Refining a minibinder against a Streptomyces endonuclease-like domain

The target is a putative restriction endonuclease domain-containing protein from Streptomyces, and the sequence used here may be only one domain of it. The binder is a minibinder of 67 residues, built from helices.

Target sequence: MSVAATDHTGPWTVDQVLALPEDRTTRYELLGESLVMSPAPGLRHQRASRRLANILEAAAHAAGAPVEVLEAVNVTLPSGLVVPDIVVVDKAAATEDIVSIDADAVQLVVELVSPGNKTMDRKFKPMLYAEAAVPYFWRLEFDPAPRLIVSELDSGRYVESTTALAGAMTRIDAPFPVDIDPAGLPRQ

Starting binder sequence: MKITFSDAMEVMDLILELRNIVRAEDDSEEVEEAFEDLYEILYDMYENNEPEGFEEFRAFIRELLNQ

Computed backbone of the complex, before any changes:
């Protein structure tokens, strides 16, 4: 059943959100019972996402990690449906023809903070990921300079373990070893 | 008393409902920044376990929805 976003004020279900017609200018997420619509990200964001996903995929291959790195895919949480910028998922869960991935298959979520979603990206989405028991959460901040904040789940909350600053290579050991200098991620 | 994840999500749903109503009339950046502040207030109360402030905040959001 297809339901246009403007024709339904709530409450929403995961299936209703997944049934929405594709709109390349809008990202649809479900937080609790509420539909959240976000604009498509800008070029700096998309460039950084692709480059970081490529770095993660190459590092996963080098480590022999049985994972797949995916961008902007639906993840089903106990509390809704989200579309993280990047996810690292168990390879066995990333089968063809699925429209969403269950959070229990997700090892890492990466959010690239945008001006329009600062509190959501920095605070609420990590709260949702922690409730879903996602082991690792990374956040890329762009301003004033790119930096990657690396967190791991500890007793239901994320604890920051490393910050990778622009201009130097930083080794991150989990979920697999990867070397990252954030300076190159948003660079034109 | 402890603010549960379910309590926080209930209030998040109320804030998002309010946002949809307000944005139908005013989709300015200023309105979005006001809702960013509300998300941050809710998160801080949940994270720091401030149950009295939480109850007052929930009532405030419900009152705004009734207007």
């Amino acid at each position: 059943m297809s339901v246009a976003a403007t024709d339904h004020t709530g409450p929403w279900t995961v299936d209703q959100v997944l049934a929405l017609p594709e709109d390349r200018t809008t990202r649809y997420e479900l937080l609790g019972e509420s539909l959240v619509m976000s604009p498509a990200p800008g070029l700096r964001h998309q460039r950084a996402s692709r480059r970081l996903a490529n770095i993660l995929e190459a590092a996963a291959h080098a480590a022999g990690a049985p994972v797949e790195v995916l961008e902007a895919v639906n993840v089903t949480l106990p509390s809704g449906l989200v579309v993280p910028d990047i996810v690292v998922v168990d390879k066995a869960a990333a089968t063809e023809d699925i429209v969403s991935i269950d959070a229990d298959a997700v090892q890492l979520v990466v959010e690239l903070v945008s001006p329009g979603n600062k509190t959501m990206d920095r605070k609420f989405k990590p709260m949702l990921y922690a409730e879903a028991a996602v082991p690792y959460f990374w956040r890329l901040e762009f301003d004033p300079a790119p930096r990657l904040i690396v967190s791991e789940l500890d007793s239901g909350r994320y604890v920051e373990s490393t910050t990778a600053l622009a201009g130097a290579m930083t080794r991150i050991d989990a979920p697999f070893p990867v070397d990252i200098d954030p300076a190159g991620l948003p660079r034109q | 008393m402890k603010i549960t994840f379910s309590d926080a999500m209930e209030v998040m749903d109320l804030i998002l409902e309010l946002r949809n109503i307000v944005r139908a009339e005013d989709d300015s950046e200023e309105v979005e920044e006001a809702f960013e502040d509300l998300y941050e207030i809710l998160y801080d109360m949940y994270e720091n376990n401030e149950p009295e402030g939480f109850e007052e905040f929930r009532a405030f959001i419900r009152e705004l929805l009734n207007q």

The site on the target has two parts. One is a helix, where Met120, Phe124, Met127 and Leu128 offer a greasy surface bordered by Thr119, Lys123 and Glu131. The other is a strand and loop region running from Leu31 through Gly32, Glu33 and Ser34 to Val36 and Met37, with exposed backbone as well as side chains. The binder meets this site with its first two helices. Helix 1 reaches both parts, while helix 2 lies mainly against the target's helix.

Structures and binding outcomes alike are computed, and nothing here has been measured. Each variant is built from the incumbent, the best design so far, and is compared with it.

1. In the glutamate 36 to aspartate variant, the interaction with the target is predicted to be strengthened. Residue 36 is on helix 2 of the binder, at the start of the target's helix. Glutamate's side chain hydrogen-bonds to the backbone of the target's Thr119 and to Thr119 itself. Aspartate keeps both bonds and also rests against that threonine. The shorter acid may simply fit more closely here. Aspartate 36 joins the incumbent.

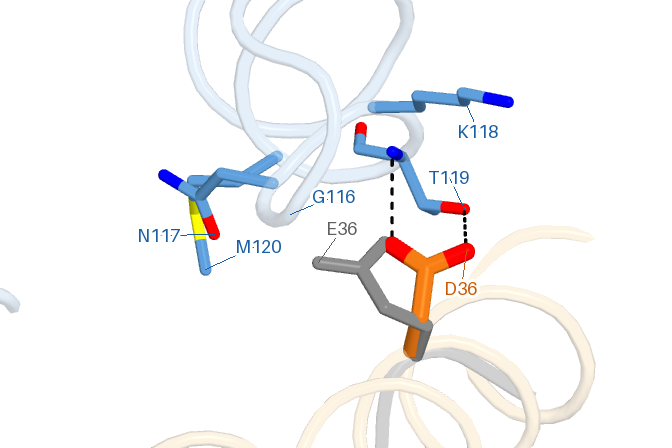
Close-up of glutamate 36 to aspartate, with the old side chain gray, the new one orange, and the target's Gly116, Asn117, Lys118, Thr119 and Met120 blue. Each close-up shows one of several predicted models, with close polar atoms joined by dashes; the text goes by what most predictions agree on, which may be fewer bonds.

2. With phenylalanine 5 to glutamine in place, predicted binding rises by a large margin. Residue 5 is near the start of helix 1. Phenylalanine touches the target's Ser79, Met127, Leu128 and Glu131, whereas glutamine keeps only Met127. Binder Glu40 also loses its salt bridge with the target's Lys123. Fewer contacts with a better forecast is a result the contacts do not explain, though a polar side chain may suit an edge that includes a serine and a glutamate. Glutamine 5 is carried forward.

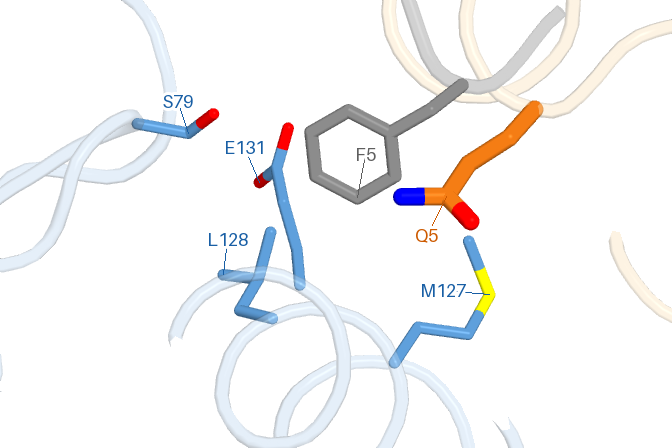
Close-up of phenylalanine 5 to glutamine, with the target's Ser79, Met127, Leu128 and Glu131.

3. In the event of tyrosine 39 to phenylalanine, affinity for the target will probably increase. This helix 2 residue lies against the target's Thr119, Met120 and Phe124, and it touches the same three after the mutation. What goes is a hydroxyl group with no recorded hydrogen bond to the target, so a plainly greasy ring may be the better match for Met120 and Phe124. Elsewhere, binder Met12 gains contact with the target's Leu31, and Arg23 replaces Arg19 in hydrogen-bonding to the backbone of Met37. Phenylalanine 39 enters the incumbent.

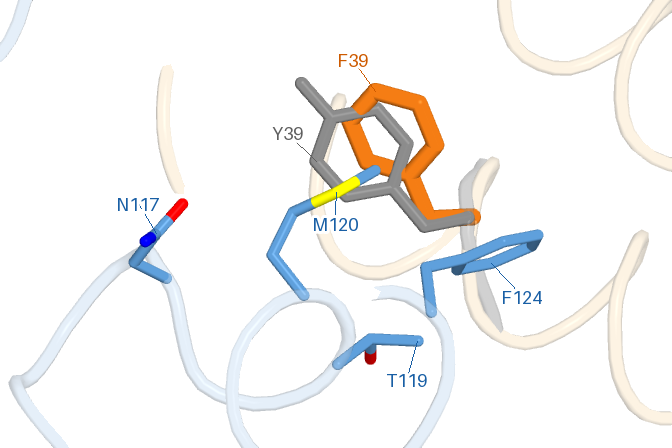
Close-up of tyrosine 39 to phenylalanine, with the target's Asn117, Thr119, Met120 and Phe124.

4. Per the model, tyrosine 43 to serine probably impairs recognition of the target. Residue 43 sits on helix 2, and in the incumbent its ring covers the target's Lys123 and Phe124. Serine still touches both, and binder Glu47 gains a salt bridge with Lys123. The likely cost is size: serine is too small to replace the surface an aromatic ring provides. Tyrosine 43 stays.

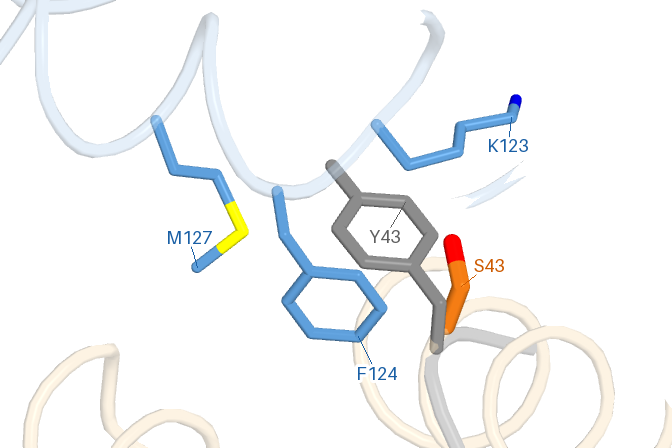
Close-up of tyrosine 43 to serine, with the target's Lys123, Phe124 and Met127.

5. In the tyrosine 43 to methionine variant, the interaction with the target is predicted to be weakened. Methionine is much larger than serine and is greasy, and it too keeps contact with the target's Lys123 and Phe124. Binder Asp44 and Glu47 both gain salt bridges with Lys123, yet the forecast still falls. Since a small polar residue and a long greasy one both lose ground, the aromatic ring itself may be what matters. The incumbent is unchanged.

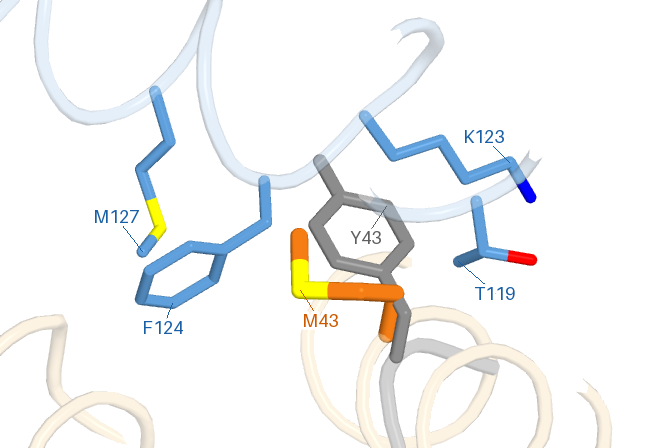
Close-up of tyrosine 43 to methionine, with the target's Thr119, Lys123, Phe124 and Met127.

6. With tyrosine 46 to lysine in place, predicted binding falls. Residue 46, one helical turn further along helix 2, rests its ring on the target's Met127. Lysine makes only marginal contact there, and binder Met9 loses its own hold on Met127. In exchange, Glu40 and Asp44 form salt bridges with the target's Lys123, and Asp36 gains contact with Thr119. A charged side chain is probably a poor substitute for a ring beside a methionine. Tyrosine 46 stays.

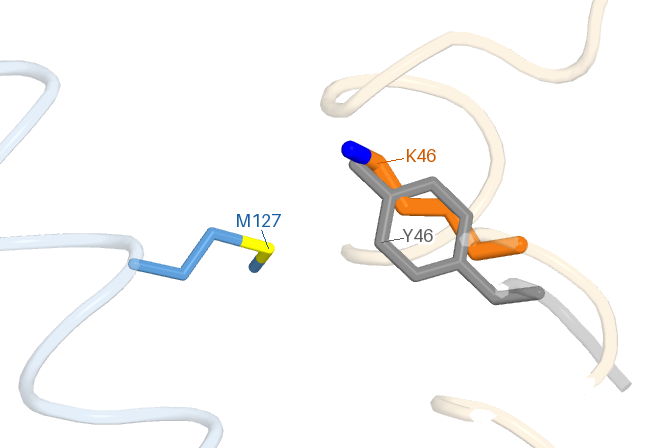
Close-up of tyrosine 46 to lysine, with the target's Met127.

7. In the event of aspartate 13 to glutamate together with tyrosine 43 to tryptophan, affinity for the target will probably increase. Aspartate 13, on helix 1, hydrogen-bonds to the backbone of the target's Glu33 and to Ser34, but its negative charge lies close to that of Glu33. Glutamate keeps those side-chain bonds and touches Gly32 and Ser34, and the clash of like charges is no longer seen. Tryptophan 43 still covers Lys123 and Phe124 and adds Met127, as a larger aromatic surface might. The two mutations arrive together, so the gain cannot be assigned to either. Both are carried forward.

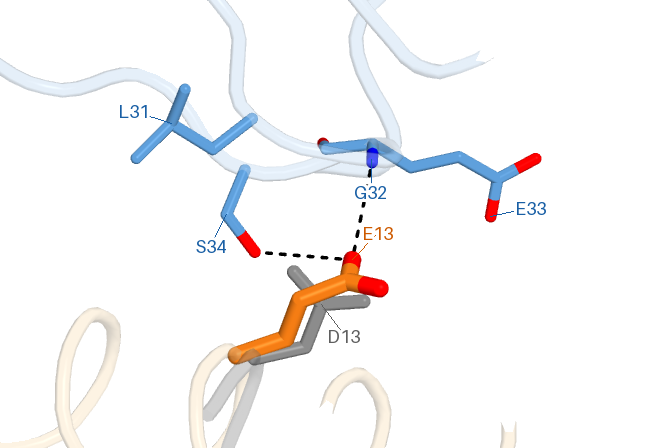
Close-up of aspartate 13 to glutamate, from the variant that also carries tyrosine 43 to tryptophan, with the target's Leu31, Gly32, Glu33 and Ser34.

8. Per the model, methionine 12 to leucine with asparagine 66 to alanine probably leaves recognition of the target intact. Methionine 12, on helix 1, touches the target's Leu31, Met120 and Phe124, while leucine keeps only Phe124. Binder Phe39 also loses contact with Phe124. Residue 66, on helix 3, has no steady contact before or after. Leucine is still greasy, which may be why the lost contacts cost so little. Neither mutation is adopted.

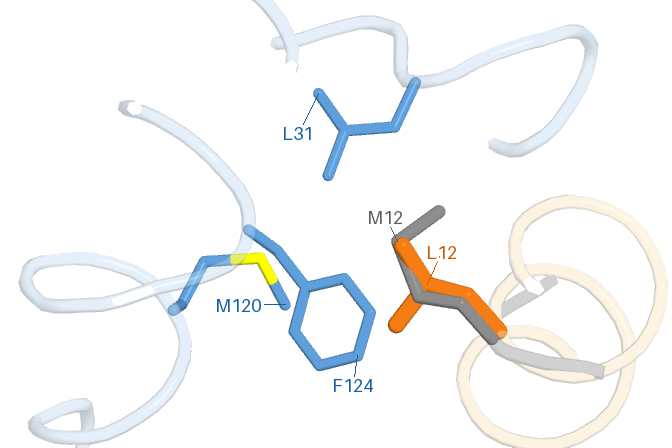
Close-up of methionine 12 to leucine, from the variant that also carries asparagine 66 to alanine, with the target's Leu31, Met120 and Phe124.

9. In the leucine 16 to isoleucine variant, the interaction with the target is predicted to be preserved. Residue 16 is on helix 1, over the target's Leu31, Ser34 and Val36, and isoleucine touches the same three. The two side chains are equally greasy and the same size, differing only in where they branch, so a level result is unsurprising. Leucine 16 stays.

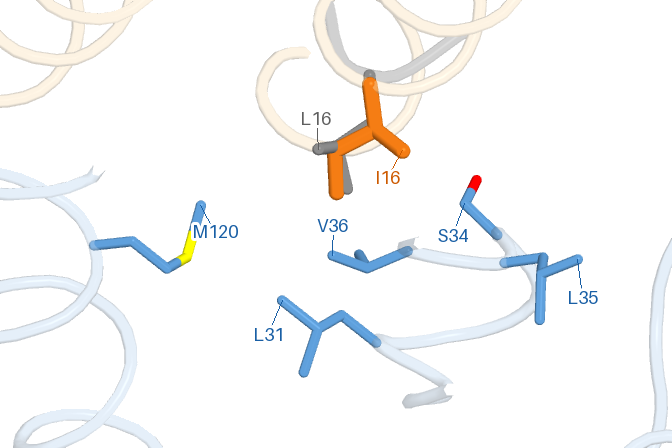
Close-up of leucine 16 to isoleucine, with the target's Leu31, Ser34, Leu35, Val36 and Met120.

10. With alanine 8 to leucine in place, predicted binding stays about level. Alanine 8, on helix 1, only grazes the target's Phe124. Leucine makes firm contact with Phe124 and Met127, but binder Tyr46 loses its contact with Met127. The new greasy contact may be offset by the one given up. Alanine 8 stays.

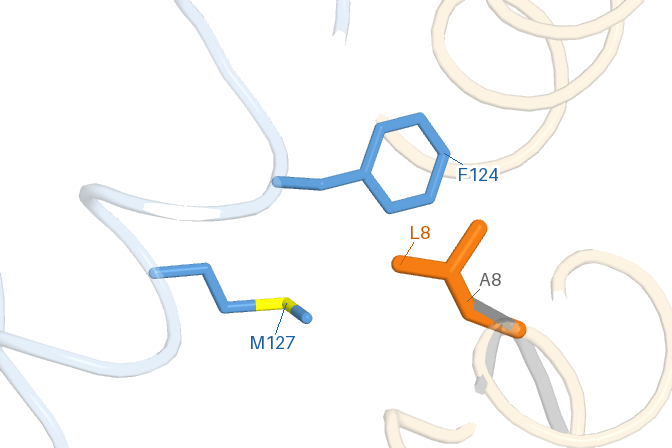
Close-up of alanine 8 to leucine, with the target's Phe124 and Met127.

11. In the event of phenylalanine 39 to glutamate, affinity for the target will probably decrease sharply. Phenylalanine touches the target's Thr119, Met120 and Phe124. Glutamate leaves just a hydrogen bond to Thr119, and the whole binder shifts in its modelled position. Binder Met12 loses Leu31, and Glu13 loses its hydrogen bonds to the Glu33 backbone and to Ser34. New contacts from Met9 and a backbone hydrogen bond from Glu17 to Ser34 do not make up for this. A negative charge is probably ill suited to a place beside Met120 and Phe124. The incumbent is unchanged.

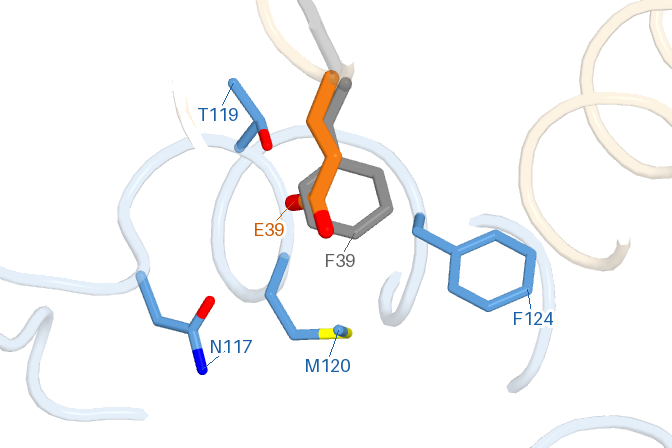
Close-up of phenylalanine 39 to glutamate, with the target's Asn117, Thr119, Met120 and Phe124.

12. Per the model, glutamate 17 to aspartate probably leaves recognition of the target intact. Glutamate 17, on helix 1, has no steady contact with the target, while aspartate forms a hydrogen bond to Ser34. At the same time, binder Glu13 trades its side-chain bond to Ser34 for one from its backbone. One polar contact seems to replace another, with little net change. Glutamate 17 stays.

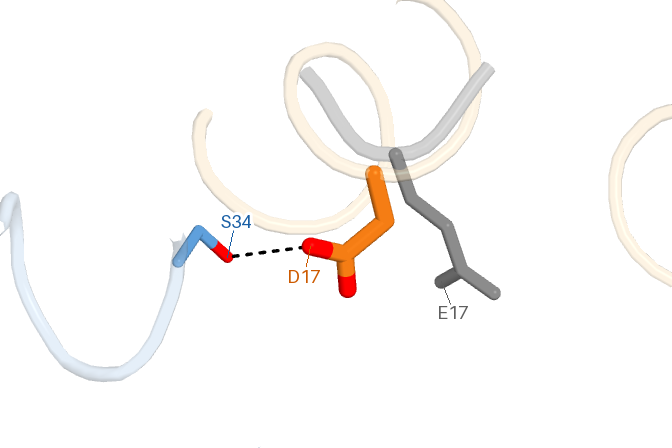
Close-up of glutamate 17 to aspartate, with the target's Ser34.

13. In the phenylalanine 60 to methionine variant, the interaction with the target is predicted to be preserved. Residue 60 is on helix 3, away from the interface, and neither side chain makes steady contact with the target. A swap between two greasy residues at such a distance would be expected to matter little. Phenylalanine 60 stays.

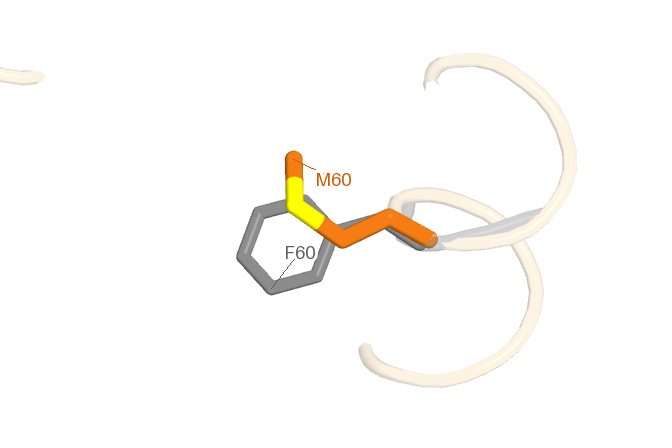
Close-up of phenylalanine 60 to methionine, with no target residue near enough to be drawn.

14. With methionine 12 to leucine and glutamate 40 to serine in place, predicted binding stays about level. Leucine 12 again keeps the target's Phe124 and gives up Leu31 and Met120, and binder Phe39 again loses Phe124. Residue 40, on helix 2, only grazes Thr119 with either side chain, so removing its charge probably costs little. Glu13 now bonds to Ser34 through its backbone instead of its side chain. Neither mutation is adopted.

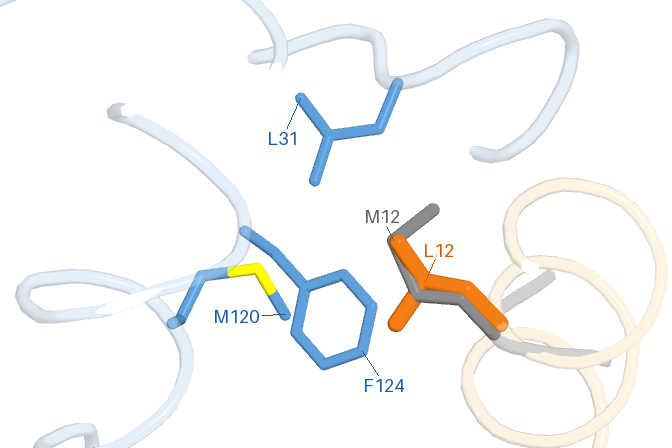
Close-up of methionine 12 to leucine, from the variant that also carries glutamate 40 to serine, with the target's Leu31, Met120 and Phe124.

15. In the event of alanine 8 to leucine together with methionine 12 to leucine, affinity for the target will probably stay put. Leucine 8 gains the target's Phe124 and Met127, and leucine 12 keeps Phe124 alone. Binder Met9 and Tyr46 both lose Met127, and Phe39 loses Phe124. Greasy contact appears to be redistributed more than increased. The incumbent is unchanged.

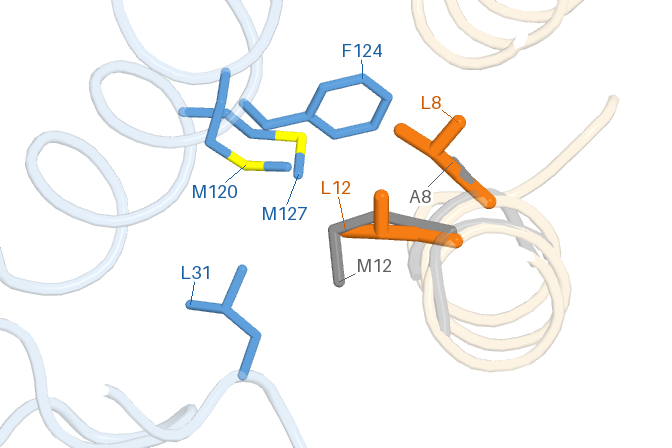
Close-up of methionine 12 to leucine and alanine 8 to leucine, with the target's Leu31, Met120, Phe124 and Met127.

16. Per the model, glutamate 13 to arginine probably impairs recognition of the target. Glutamate 13 touches the target's Gly32 and Ser34 and hydrogen-bonds to Ser34 and to the Glu33 backbone. Arginine keeps only its contact with Ser34. A positive charge near Glu33 might look attractive, but no salt bridge forms, and the lost hydrogen bonds are the likelier influence. Glutamate 13 stays.

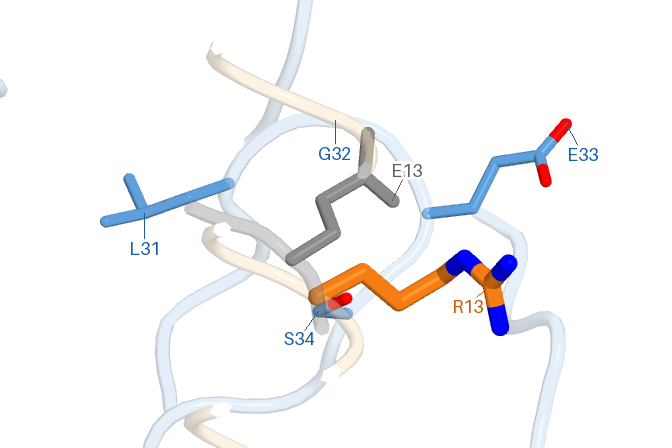
Close-up of glutamate 13 to arginine, with the target's Leu31, Gly32, Glu33 and Ser34.

17. In the arginine 23 to glutamine variant, the interaction with the target is predicted to be preserved. Arginine 23, at the far end of helix 1, hydrogen-bonds through its side chain to the backbone of the target's Met37. The shorter glutamine makes no steady contact, though binder Glu13 gains a backbone hydrogen bond to Ser34. The arginine's bond may therefore contribute little. Arginine 23 stays.

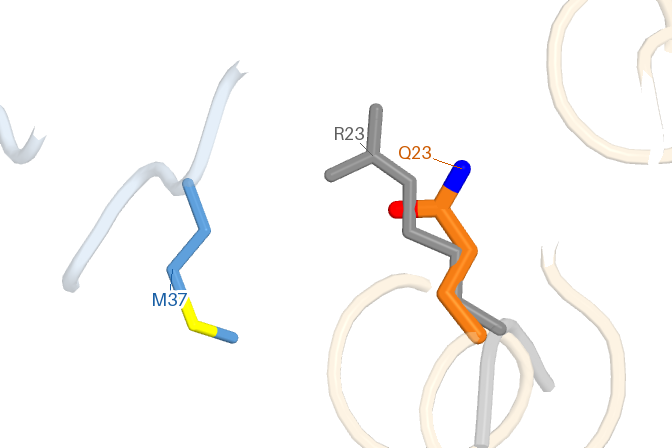
Close-up of arginine 23 to glutamine, with the target's Met37.

18. With methionine 12 to glutamate in place, predicted binding falls steeply. Glutamate still touches the target's Met120 and Phe124 but loses Leu31, while binder Asn20 gains contact with Met37. Leucine at this position also gives up Leu31, yet both variants and the pairing with leucine 8 hold level. The charge is therefore the likelier problem, set among greasy neighbours. Methionine 12 stays.

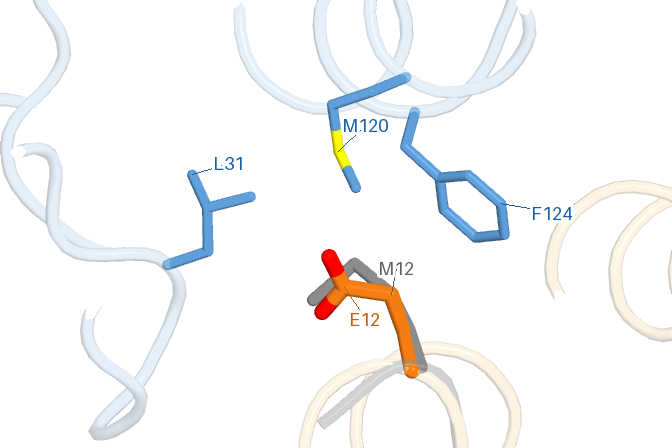
Close-up of methionine 12 to glutamate, with the target's Leu31, Met120 and Phe124.

The best design overall is the one from the seventh variant. It carries glutamine 5, glutamate 13, aspartate 36, phenylalanine 39 and tryptophan 43, and its predicted binding is far better than that of the starting design.

Final binder sequence: MKITQSDAMEVMELILELRNIVRAEDDSEEVEEAFDDLFEILWDMYENNEPEGFEEFRAFIRELLNQ

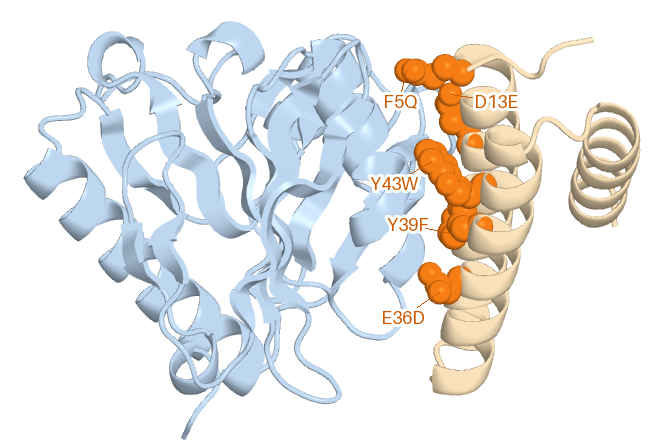
The whole final complex, with the target pale blue, the binder pale orange, and the side chains that differ from the start shown as orange spheres.

What does this target want from a binder? The predictions favor a greasy, partly aromatic face against the target's helix. Position 39 needs a ring without a charge, and phenylalanine is preferred to tyrosine. Position 43 favors an aromatic residue over serine or methionine; tryptophan looks suitable, although it was tried only alongside the change at 13. Position 46 favors tyrosine over lysine. Position 12 should stay greasy: methionine and leucine appear interchangeable, but glutamate does not.

Against the strand and loop region, position 13 favors an acid that can hydrogen-bond to Ser34 and the Glu33 backbone, and arginine is a poor replacement. Whether glutamate truly beats aspartate there remains open. Position 16 accepts either leucine or isoleucine. At the start of the target's helix, position 36 favors aspartate, which keeps its bonds to Thr119.

The predictions advise against placing charge in the greasy centre, and against counting contacts as a measure of quality. Glutamine 5 touches less than phenylalanine and fares far better, while new salt bridges to Lys123 accompany several weaker variants without rescuing them.